# Nanobody variants against a Streptomyces cupin protein

The target is a cupin domain-containing protein from an unclassified Streptomyces.

Target sequence (possibly one domain of the protein): MAGLVRKNFDSADETRPFRDGTGRLDLLMTNGGPVGRAVFEPGWHWTEHVGPLVGTDRCTAAHTAYMVSGRMKIVMDDGESTEYAAGDFMEVAPGHDAWVVGDEACVVLDWTGFGDYAKPRSG

Starting nanobody, numbered sequentially rather than by an antibody scheme: QVQLQESGGGLVQAGGSLRLSCAASERLSNIYKAGWFRQAPGREREFLAQILIKHNIKYYAESVKDRTTISRDNAKNTVYLEMNNLNADDTGIYFCAALKKARAGSGREYDYWGQGTQVTVSS

Structure prediction before any mutation:
């Protein structure tokens, strides 16, 4: 039965909280690599709540993701920006900042970039 | 103002199961998250489980995740906690809690609490 994997984010293989209680990432380890479900609370902002954990000013992860709910503004290092909303498919290149827009939490599924996301740097 | 009423406590046999109910005074669709906690005499209140109501996203304390289920029934405005394979360490007062609106700063905090229901596990 090695060809079938059944897992549930409610029993994630790894959980990584963001700073100040602004959300968390739940990870499943699959045959194809890690898959993430993240909840971003209102007021979440990458440079404030994740950047200090990983030690960078900008997110360096690429993302292939789906916005389940909420709205999120993403701004690339070159100034390109867009706002993603519920139902959107997302491709986000490395070198960006992001924040939750409005007063609803964002729920995102991501199968590319969460492997090192919100992982504290080793000394 | 959200009012919460726990029920389903009482005396249970070791190795048995409990099912607690938390009735809310308003529609669950108006509530961002609900949680269950417990407190044994002389000990600090312990987080057990949390549910984000809209998307049915569930979080569990590591110590109980393999025998605990949180769920909700929107039609009955009720949140449930089931716990199997009980032992004497599960004795305590069980509290339901709710947060009506998502906010930054404290993803582990709740504004509204029930009065609690006593669970006693006999050996």
């Amino acid at each position: 039965m090695a060809g079938l994997v059944r897992k549930n984010f409610d029993s994630a293989d790894e959980t990584r909280p963001f700073r100040d209680g602004t959300g968390r990432l739940d990870l499943l380890m699959t045959n194809g690599g890690p898959v993430g479900r993240a909840v971003f609370e209102p007021g979440w902002h990458w440079t404030e709540h994740v950047g200090p954990l990983v030690g960078t000013d900008r997110c360096t992860a690429a993302h292939t993701a789906y916005m389940v709910s909420g709205r999120m503004k993403i701004v690339m290092d070159d100034g390109e920006s867009t706002e993603y909303a519920a139902g959107d498919f997302m491709e986000v290149a490395p070198g960006h900042d992001a924040w939750v827009v409005g007063d609803e939490a964002c729920v995102v599924l991501d199968w590319t970039g969460f492997g090192d996301y919100a992982k504290p740097r080793s000394g | 103002q959200v009012q919460l009423q726990e029920s389903g406590g009482g005396l249970v046999q070791a190795g048995g199961s409990l099912r607690l109910s938390c009735a809310a005074s308003e529609r669950l669709s108006n509530i961002y998250k609900a949680g269950w906690f417990r407190q044994a005499p002389g000990r600090e209140r312990e987080f057990l489980a949390q549910i984000l109501i809209k998307h049915n996203i569930k979080y569990y304390a590591e110590s109980v995740k393999d025998r605990t289920t949180i769920s909700r029934d929107n039609a009955k405005n009720t949140v449930y906690l089931e716990m199997n394979n009980l032992n004497a360490d599960d004795t305590g007062i069980y509290f339901c809690a709710a947060l009506k609106k998502a906010r930054a700063g404290s993803g582990r905090e709740y504004d509204y609490w029930g009065q609690g229901t006593q669970v006693t596990v006999s050996s």

All structures and binding outcomes here are computer predictions, not measurements.

## 1. Tyr32→Ile/His55→Phe

What happens when the nanobody's Tyr32 in CDR1 and His55 in CDR2 both become purely hydrophobic?

Computed binding drops sharply, and the starting design stays. Tyr32 hydrogen-bonds to the target's Glu41 and rests against Glu41 and Ala105, while His55 hydrogen-bonds to the target's Ser69. Neither replacement side chain can form such bonds, which may be why no reliable pose emerges.

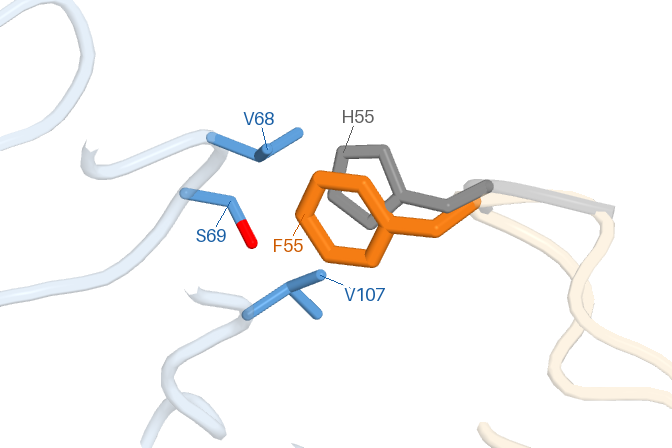
His55→Phe, laid onto the earlier design's pose near Val68, Ser69 and Val107, with the old side chain gray, the new one orange and target residues blue. The close-ups each come from a single predicted structure, whose polar contacts are dashed; a bond that most other predictions lack is treated as absent in the text.

## 2. His55→Tyr/Ser106→Val/Gly107→Arg

How does the starting design respond to tyrosine in CDR2 and larger side chains in CDR3?

It is predicted to bind far more weakly, so the mutations are dropped. The model cannot place this variant with confidence. Originally, Ser106 only grazes the target, but Gly107 bonds backbone to backbone with the target's Gly21. Arginine might crowd that close approach, or tyrosine might be too long for His55's place beside target Ser69.

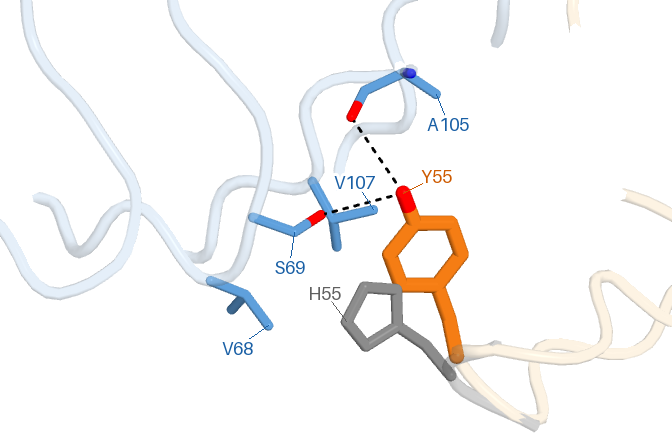
His55→Tyr beside the target's Ser69, Ala105 and Val107.

## 3. Tyr59→Ile/Gly105→Ala/Ser106→Ala

What follows from isoleucine in CDR2 and neighbouring alanines in CDR3?

Computed binding falls steeply, leaving the starting design in place. Tyr59 lies against the target's Arg24, and Gly105 forms a backbone hydrogen bond with target Asp20. The variant has no dependable pose to compare, but losing either the aromatic ring or glycine's flexibility could be costly.

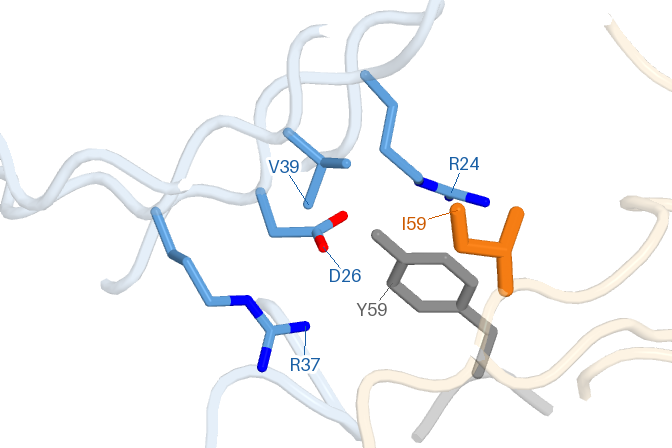
Tyr59→Ile near the target's Arg24, Arg37 and Val39.

## 4. Ala104→Arg/Arg108→Tyr

What does CDR3 make of gaining an arginine at one position and trading one for tyrosine at another?

The variant is predicted to bind more tightly and becomes the best design so far. Arg104 keeps alanine's backbone bond with the target's Pro42, while adding a salt bridge to Glu48 and hydrogen bonds to His49 and the Gly43 backbone. Tyr108 lies on the target's Asp20 and Gly21, where Arg108 had no lasting contact. Either mutation could drive the gain, which comes despite His55 no longer packing on target Ser69.

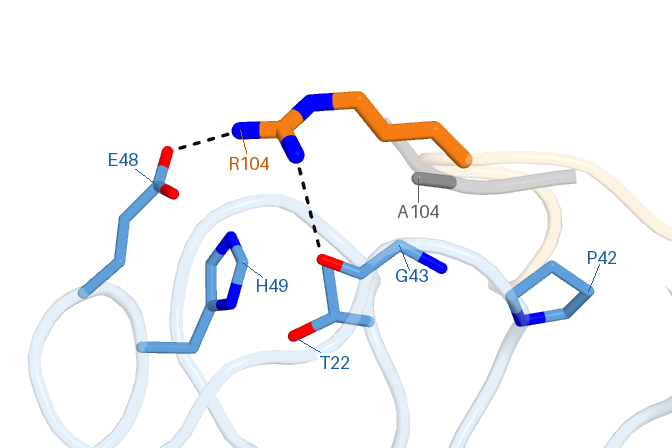
Ala104→Arg with the target's Pro42, Gly43, Glu48 and His49.

## 5. Ile57→Met/Tyr59→Met/Arg103→Ser

How do methionines in CDR2 and a serine in CDR3 affect the best design so far?

Computed binding goes down, and the variant is set aside. Met57 keeps isoleucine's contacts with target Arg37 and Val107 and adds Val39. Met59 still meets target Arg24, and position 103 remains peripheral. Ser106 even gains a backbone bond with target Gly21, so the contacts do not explain the decline.

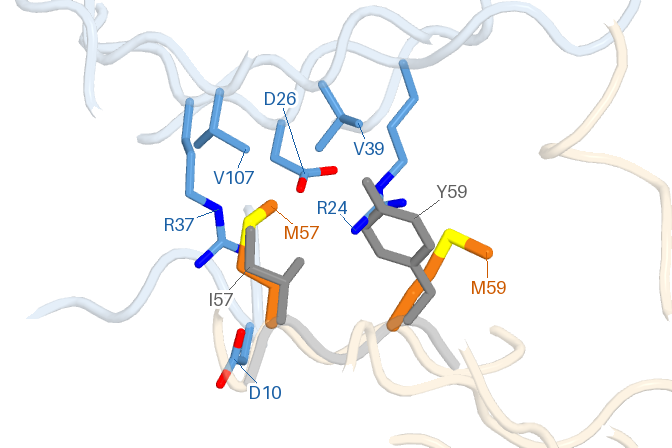
Ile57→Met/Tyr59→Met near the target's Arg24, Arg37, Val39 and Val107.

## 6. Lys58→Pro

What does a proline do at this CDR2 position?

Computed binding goes up, and Pro58 is carried forward. It keeps lysine's packing on the target's Asp10 but loses the backbone hydrogen bond there, and the pose shifts. The nanobody's Lys33 and Lys54 now form salt bridges with target Glu41 and Glu104, respectively, and Ile57 replaces Leu52 against target Val39. Arg104 loses its bonds to target Pro42 and His49. Proline's ring restricts the backbone, plausibly favoring this new seating.

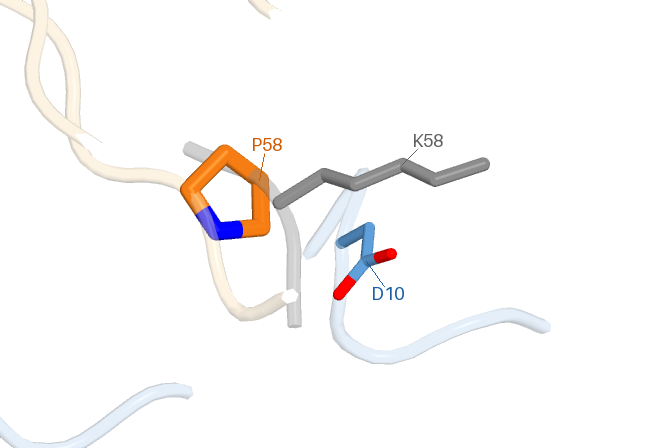
Lys58→Pro beside the target's Asp10.

## 7. Ile57→Phe/Gly107→Val

What is the effect of larger hydrophobic residues in both CDR2 and CDR3?

The variant is predicted to bind much more weakly and is discarded. Ile57 sits against the target's strand residues Arg37, Val39 and Val107, while Gly107 just brushes target Asp20 and Gly21. No trustworthy pose remains. Phenylalanine may fit the strands poorly, or valine may distort CDR3.

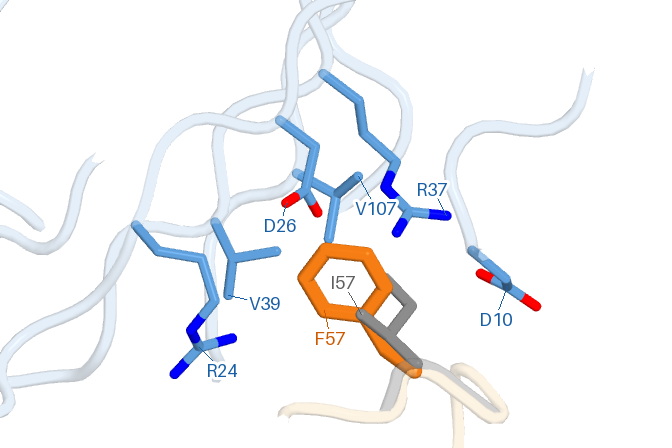
Ile57→Phe, laid onto the earlier design's pose near the target's Arg37, Val39 and Val107.

## 8. Ala102→Pro/Arg103→Asn

How does the design fare with proline and asparagine side by side in CDR3?

It is predicted to bind more tightly, and both mutations are kept. Pro102 rests on the target's Pro42 as alanine did, while Asn103 gives up arginine's faint contact there. Gly107 gains a backbone bond with target Asp20, although Arg104 lets go of target Gly43 and Glu48. A stiffer, reshaped loop may be responsible, but the mutations' contributions cannot be separated.

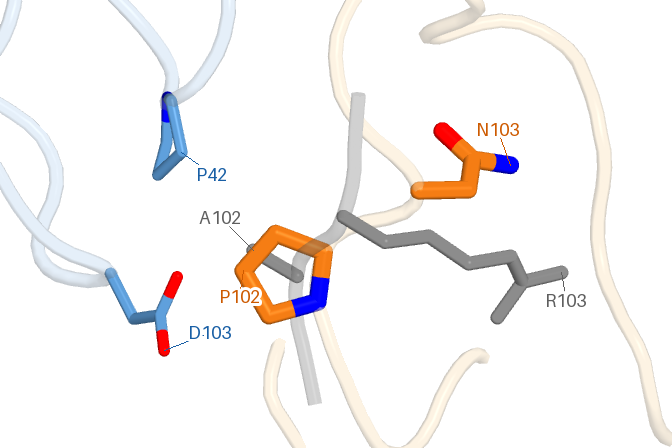
Ala102→Pro/Arg103→Asn near the target's Pro42 and Asp103.

## 9. Asn30→Asp/Ser106→Lys/Glu109→Lys

What comes of adding negative charge to CDR1 and positive charge to CDR3?

Computed binding rises, making this the best design so far. Positions 30 and 109 have no steady target contact before or after, and Lys106, like serine, only skims target Asp20. Elsewhere, Gly105 gains a backbone bond with target Pro42. A more positive CDR3 may suit the acidic loops nearby, though the mutated residues' own contacts show no cause.

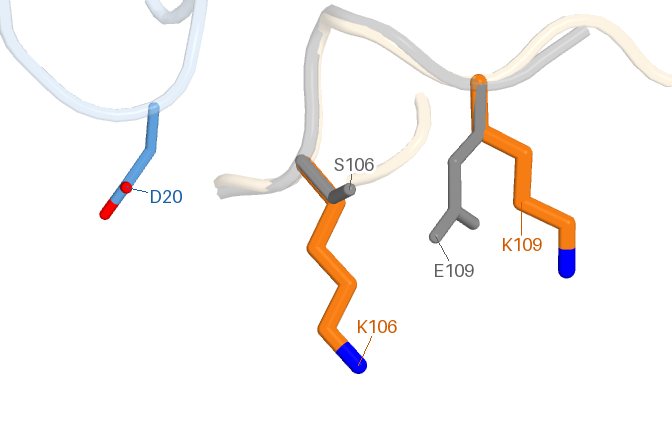
Ser106→Lys/Glu109→Lys with the target's Asp20.

## 10. Gly105→Thr/Gly107→Leu

What happens when these CDR3 glycines acquire side chains?

The variant is predicted to bind more weakly and is not kept. Gly105 and Gly107 bond backbone to backbone with target Pro42 and Asp20, respectively. Thr105 loses steady contact, and Leu107 rests on target Thr22 instead. Glycine probably allows a close backbone approach that side-chain packing does not replace.

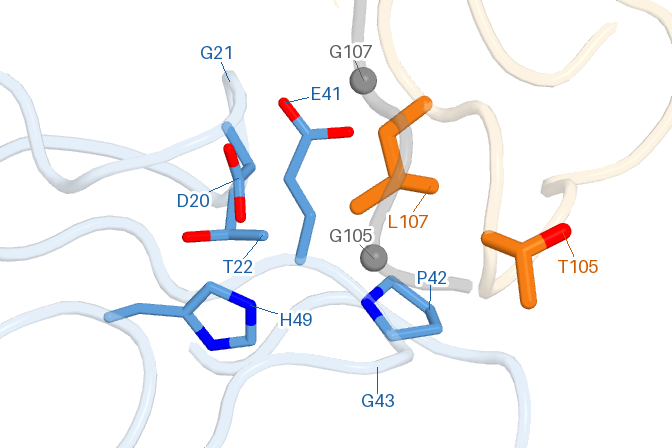
Gly105→Thr/Gly107→Leu near the target's Asp20, Thr22 and Pro42.

## 11. Tyr32→Trp/Gly105→Ser/Tyr108→Leu

How does replacing tyrosines in CDR1 and CDR3, along with Gly105, turn out?

Computed binding goes down a long way, so nothing is carried forward. The model finds no convincing pose. The mutations remove Tyr32's hydroxyl beside target Glu41, the glycine bonded to target Pro42, and Tyr108's flat ring over target Asp20 and Gly21. Any of these losses could matter.

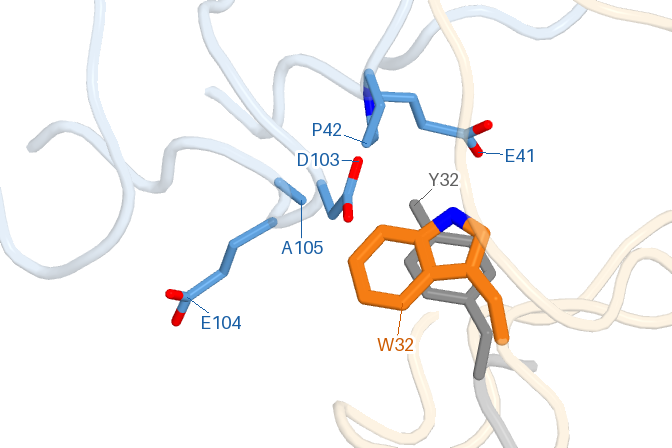
Tyr32→Trp near the target's Glu41, Pro42 and Ala105.

## 12. Leu52→Ile/Lys54→Arg

What do chemically conservative swaps in CDR2 do?

They are predicted to make binding far weaker, and both are rejected. Ile52 packs on the target's Glu41, which leucine hardly touched, and Arg54 preserves lysine's salt bridge with target Glu104. His55 also gains a hydrogen bond to the backbone of target Ala105. These contacts leave the large drop unexplained.

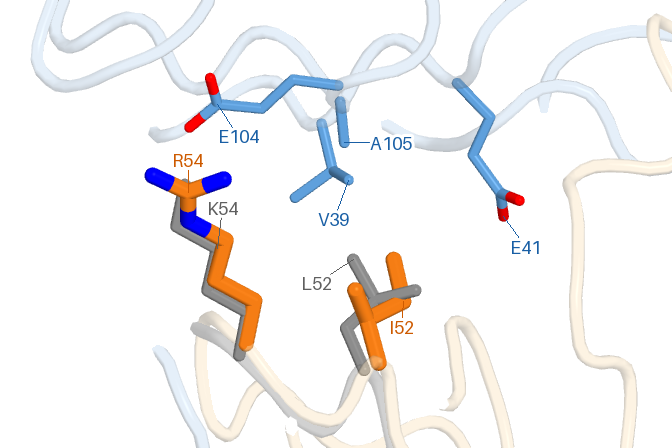
Leu52→Ile/Lys54→Arg near the target's Val39, Glu41, Glu104 and Ala105.

## 13. Ile57→Val/Gly105→Ser

What results from a shorter side chain in CDR2 and a serine in CDR3?

Computed binding declines sharply, and the best design so far stands. Val57 still touches target Arg37 but no longer reaches Val39 or Val107. Ser105 loses glycine's bond with target Pro42. Nearby, Arg104 releases target Pro42 and Gly102, and Gly107 loses its bond to target Asp20. Both loops appear to loosen, so neither mutation can be singled out.

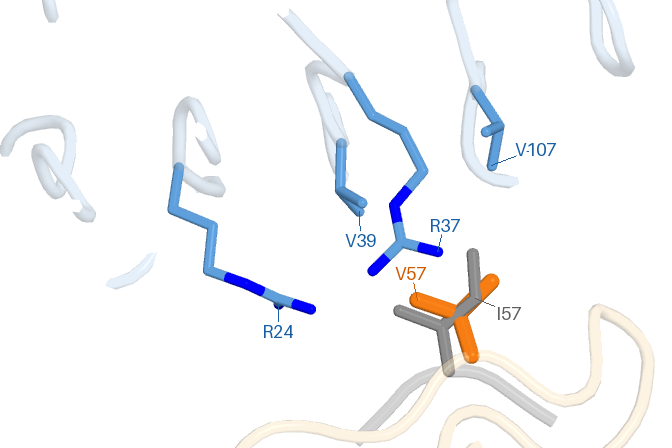
Ile57→Val with the target's Arg37, Val39 and Val107.

## 14. Pro58→Tyr/Tyr108→Lys

How does the design fare with tyrosine entering CDR2 and lysine replacing it in CDR3?

This variant is predicted to bind much more weakly and is left behind. Tyr58 still packs on target Asp10 but lacks the backbone hydrogen bond that Pro58 by now makes to target Arg24. Lys108 touches target Gly21 but loses Asp20, despite their opposite charges. Arg104 picks up packing on target Gly43, while Lys33's salt bridge with target Glu41 disappears. Losing either original ring may unsettle the fit.

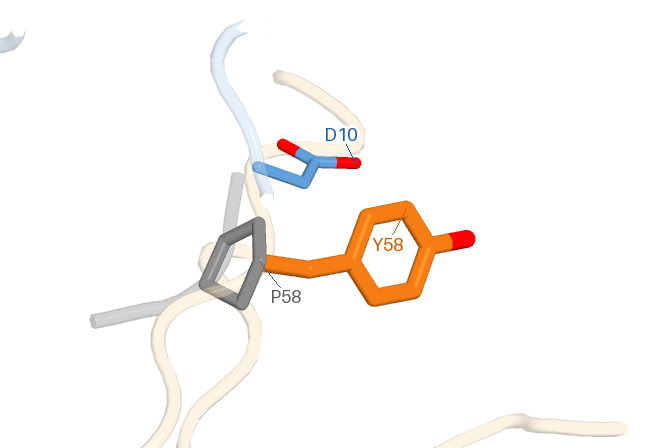
Pro58→Tyr beside the target's Asp10.

## 15. Gln50→Asp/Lys106→Arg

What is the effect of aspartate in CDR2 together with arginine in CDR3?

Computed binding is essentially unchanged, and the mutations are not adopted. Asp50 loses glutamine's marginal contact with target Arg24 and Glu41, while Arg106 grazes target Asp20 much as lysine does. Gly105's bond with target Pro42 disappears, suggesting that this bond alone is not decisive.

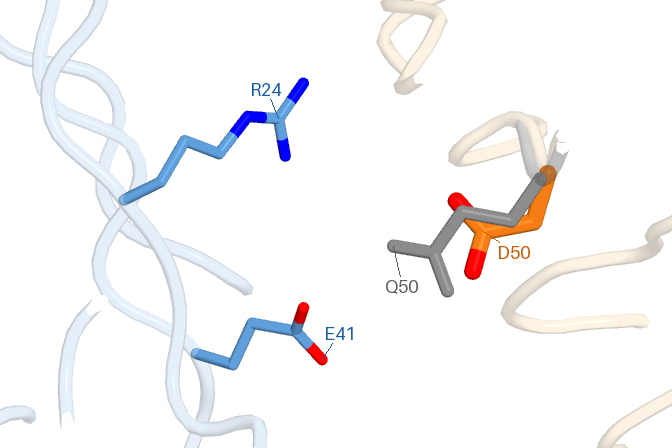
Gln50→Asp near the target's Arg24 and Glu41.

## 16. Pro58→Asn

What happens with a small polar residue at this CDR2 position?

The nanobody is predicted to bind far more weakly, so proline stays. Asn58 keeps the backbone bond to target Arg24 but loses the packing on Asp10. Lysine and the tyrosine variant both touch Asp10 yet also trail proline, so its advantage probably involves backbone shape as well as contact.

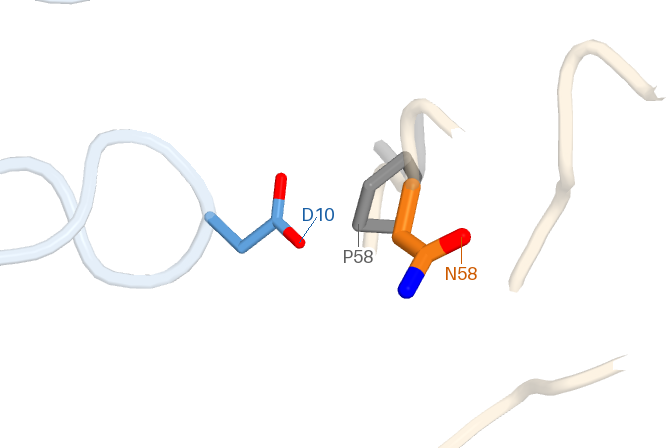
Pro58→Asn beside the target's Asp10.

## The best design and what the target favors

Variant 9 is the best overall, with a confidently modelled interface and far tighter predicted binding than the start. It carries Asn30→Asp/Lys58→Pro/Ala102→Pro/Arg103→Asn/Ala104→Arg/Ser106→Lys/Arg108→Tyr/Glu109→Lys.

Final sequence: QVQLQESGGGLVQAGGSLRLSCAASERLSDIYKAGWFRQAPGREREFLAQILIKHNIPYYAESVKDRTTISRDNAKNTVYLEMNNLNADDTGIYFCAALKKPNRGKGYKYDYWGQGTQVTVSS

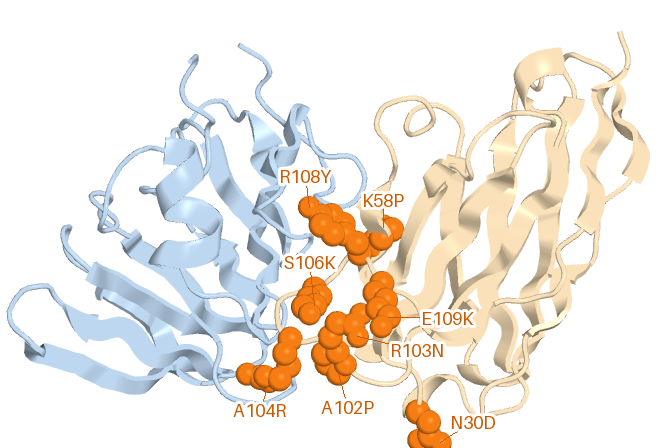
The whole final complex, with the target pale blue, the nanobody pale orange and side chains that differ from the start as orange spheres.

The predictions favor a binder that meets the target's acidic loops with positive charges and hydrogen-bond donors. The nanobody's Tyr32 and Lys33 engage target Glu41, Lys54 pairs with target Glu104, and Arg104 reaches target Asp103 and the Gly102 backbone.

Along the target's strands, they favor well-fitted CDR2 side chains: polar His55 at target Ser69, medium-sized hydrophobic Ile57 on target Arg37, Val39 and Val107, and aromatic Tyr59 on target Thr15 and Arg24. Proline at nanobody position 58, against target Asp10, has the clearest support because it is tested alone.

In CDR3, they favor Pro102 against target Pro42, glycines at 105 and 107 for close backbone contact, and Tyr108's ring over target Asp20 and Gly21. Position 106 appears to accept either lysine or arginine.

The predictions argue against replacing Pro58, adding side chains to those glycines, resizing Ile57 or exchanging the contacting tyrosines and histidine. Even the conservative pair at positions 52 and 54 fares poorly. Apart from position 58, these cautions rest on combined mutations and are less certain for any single residue.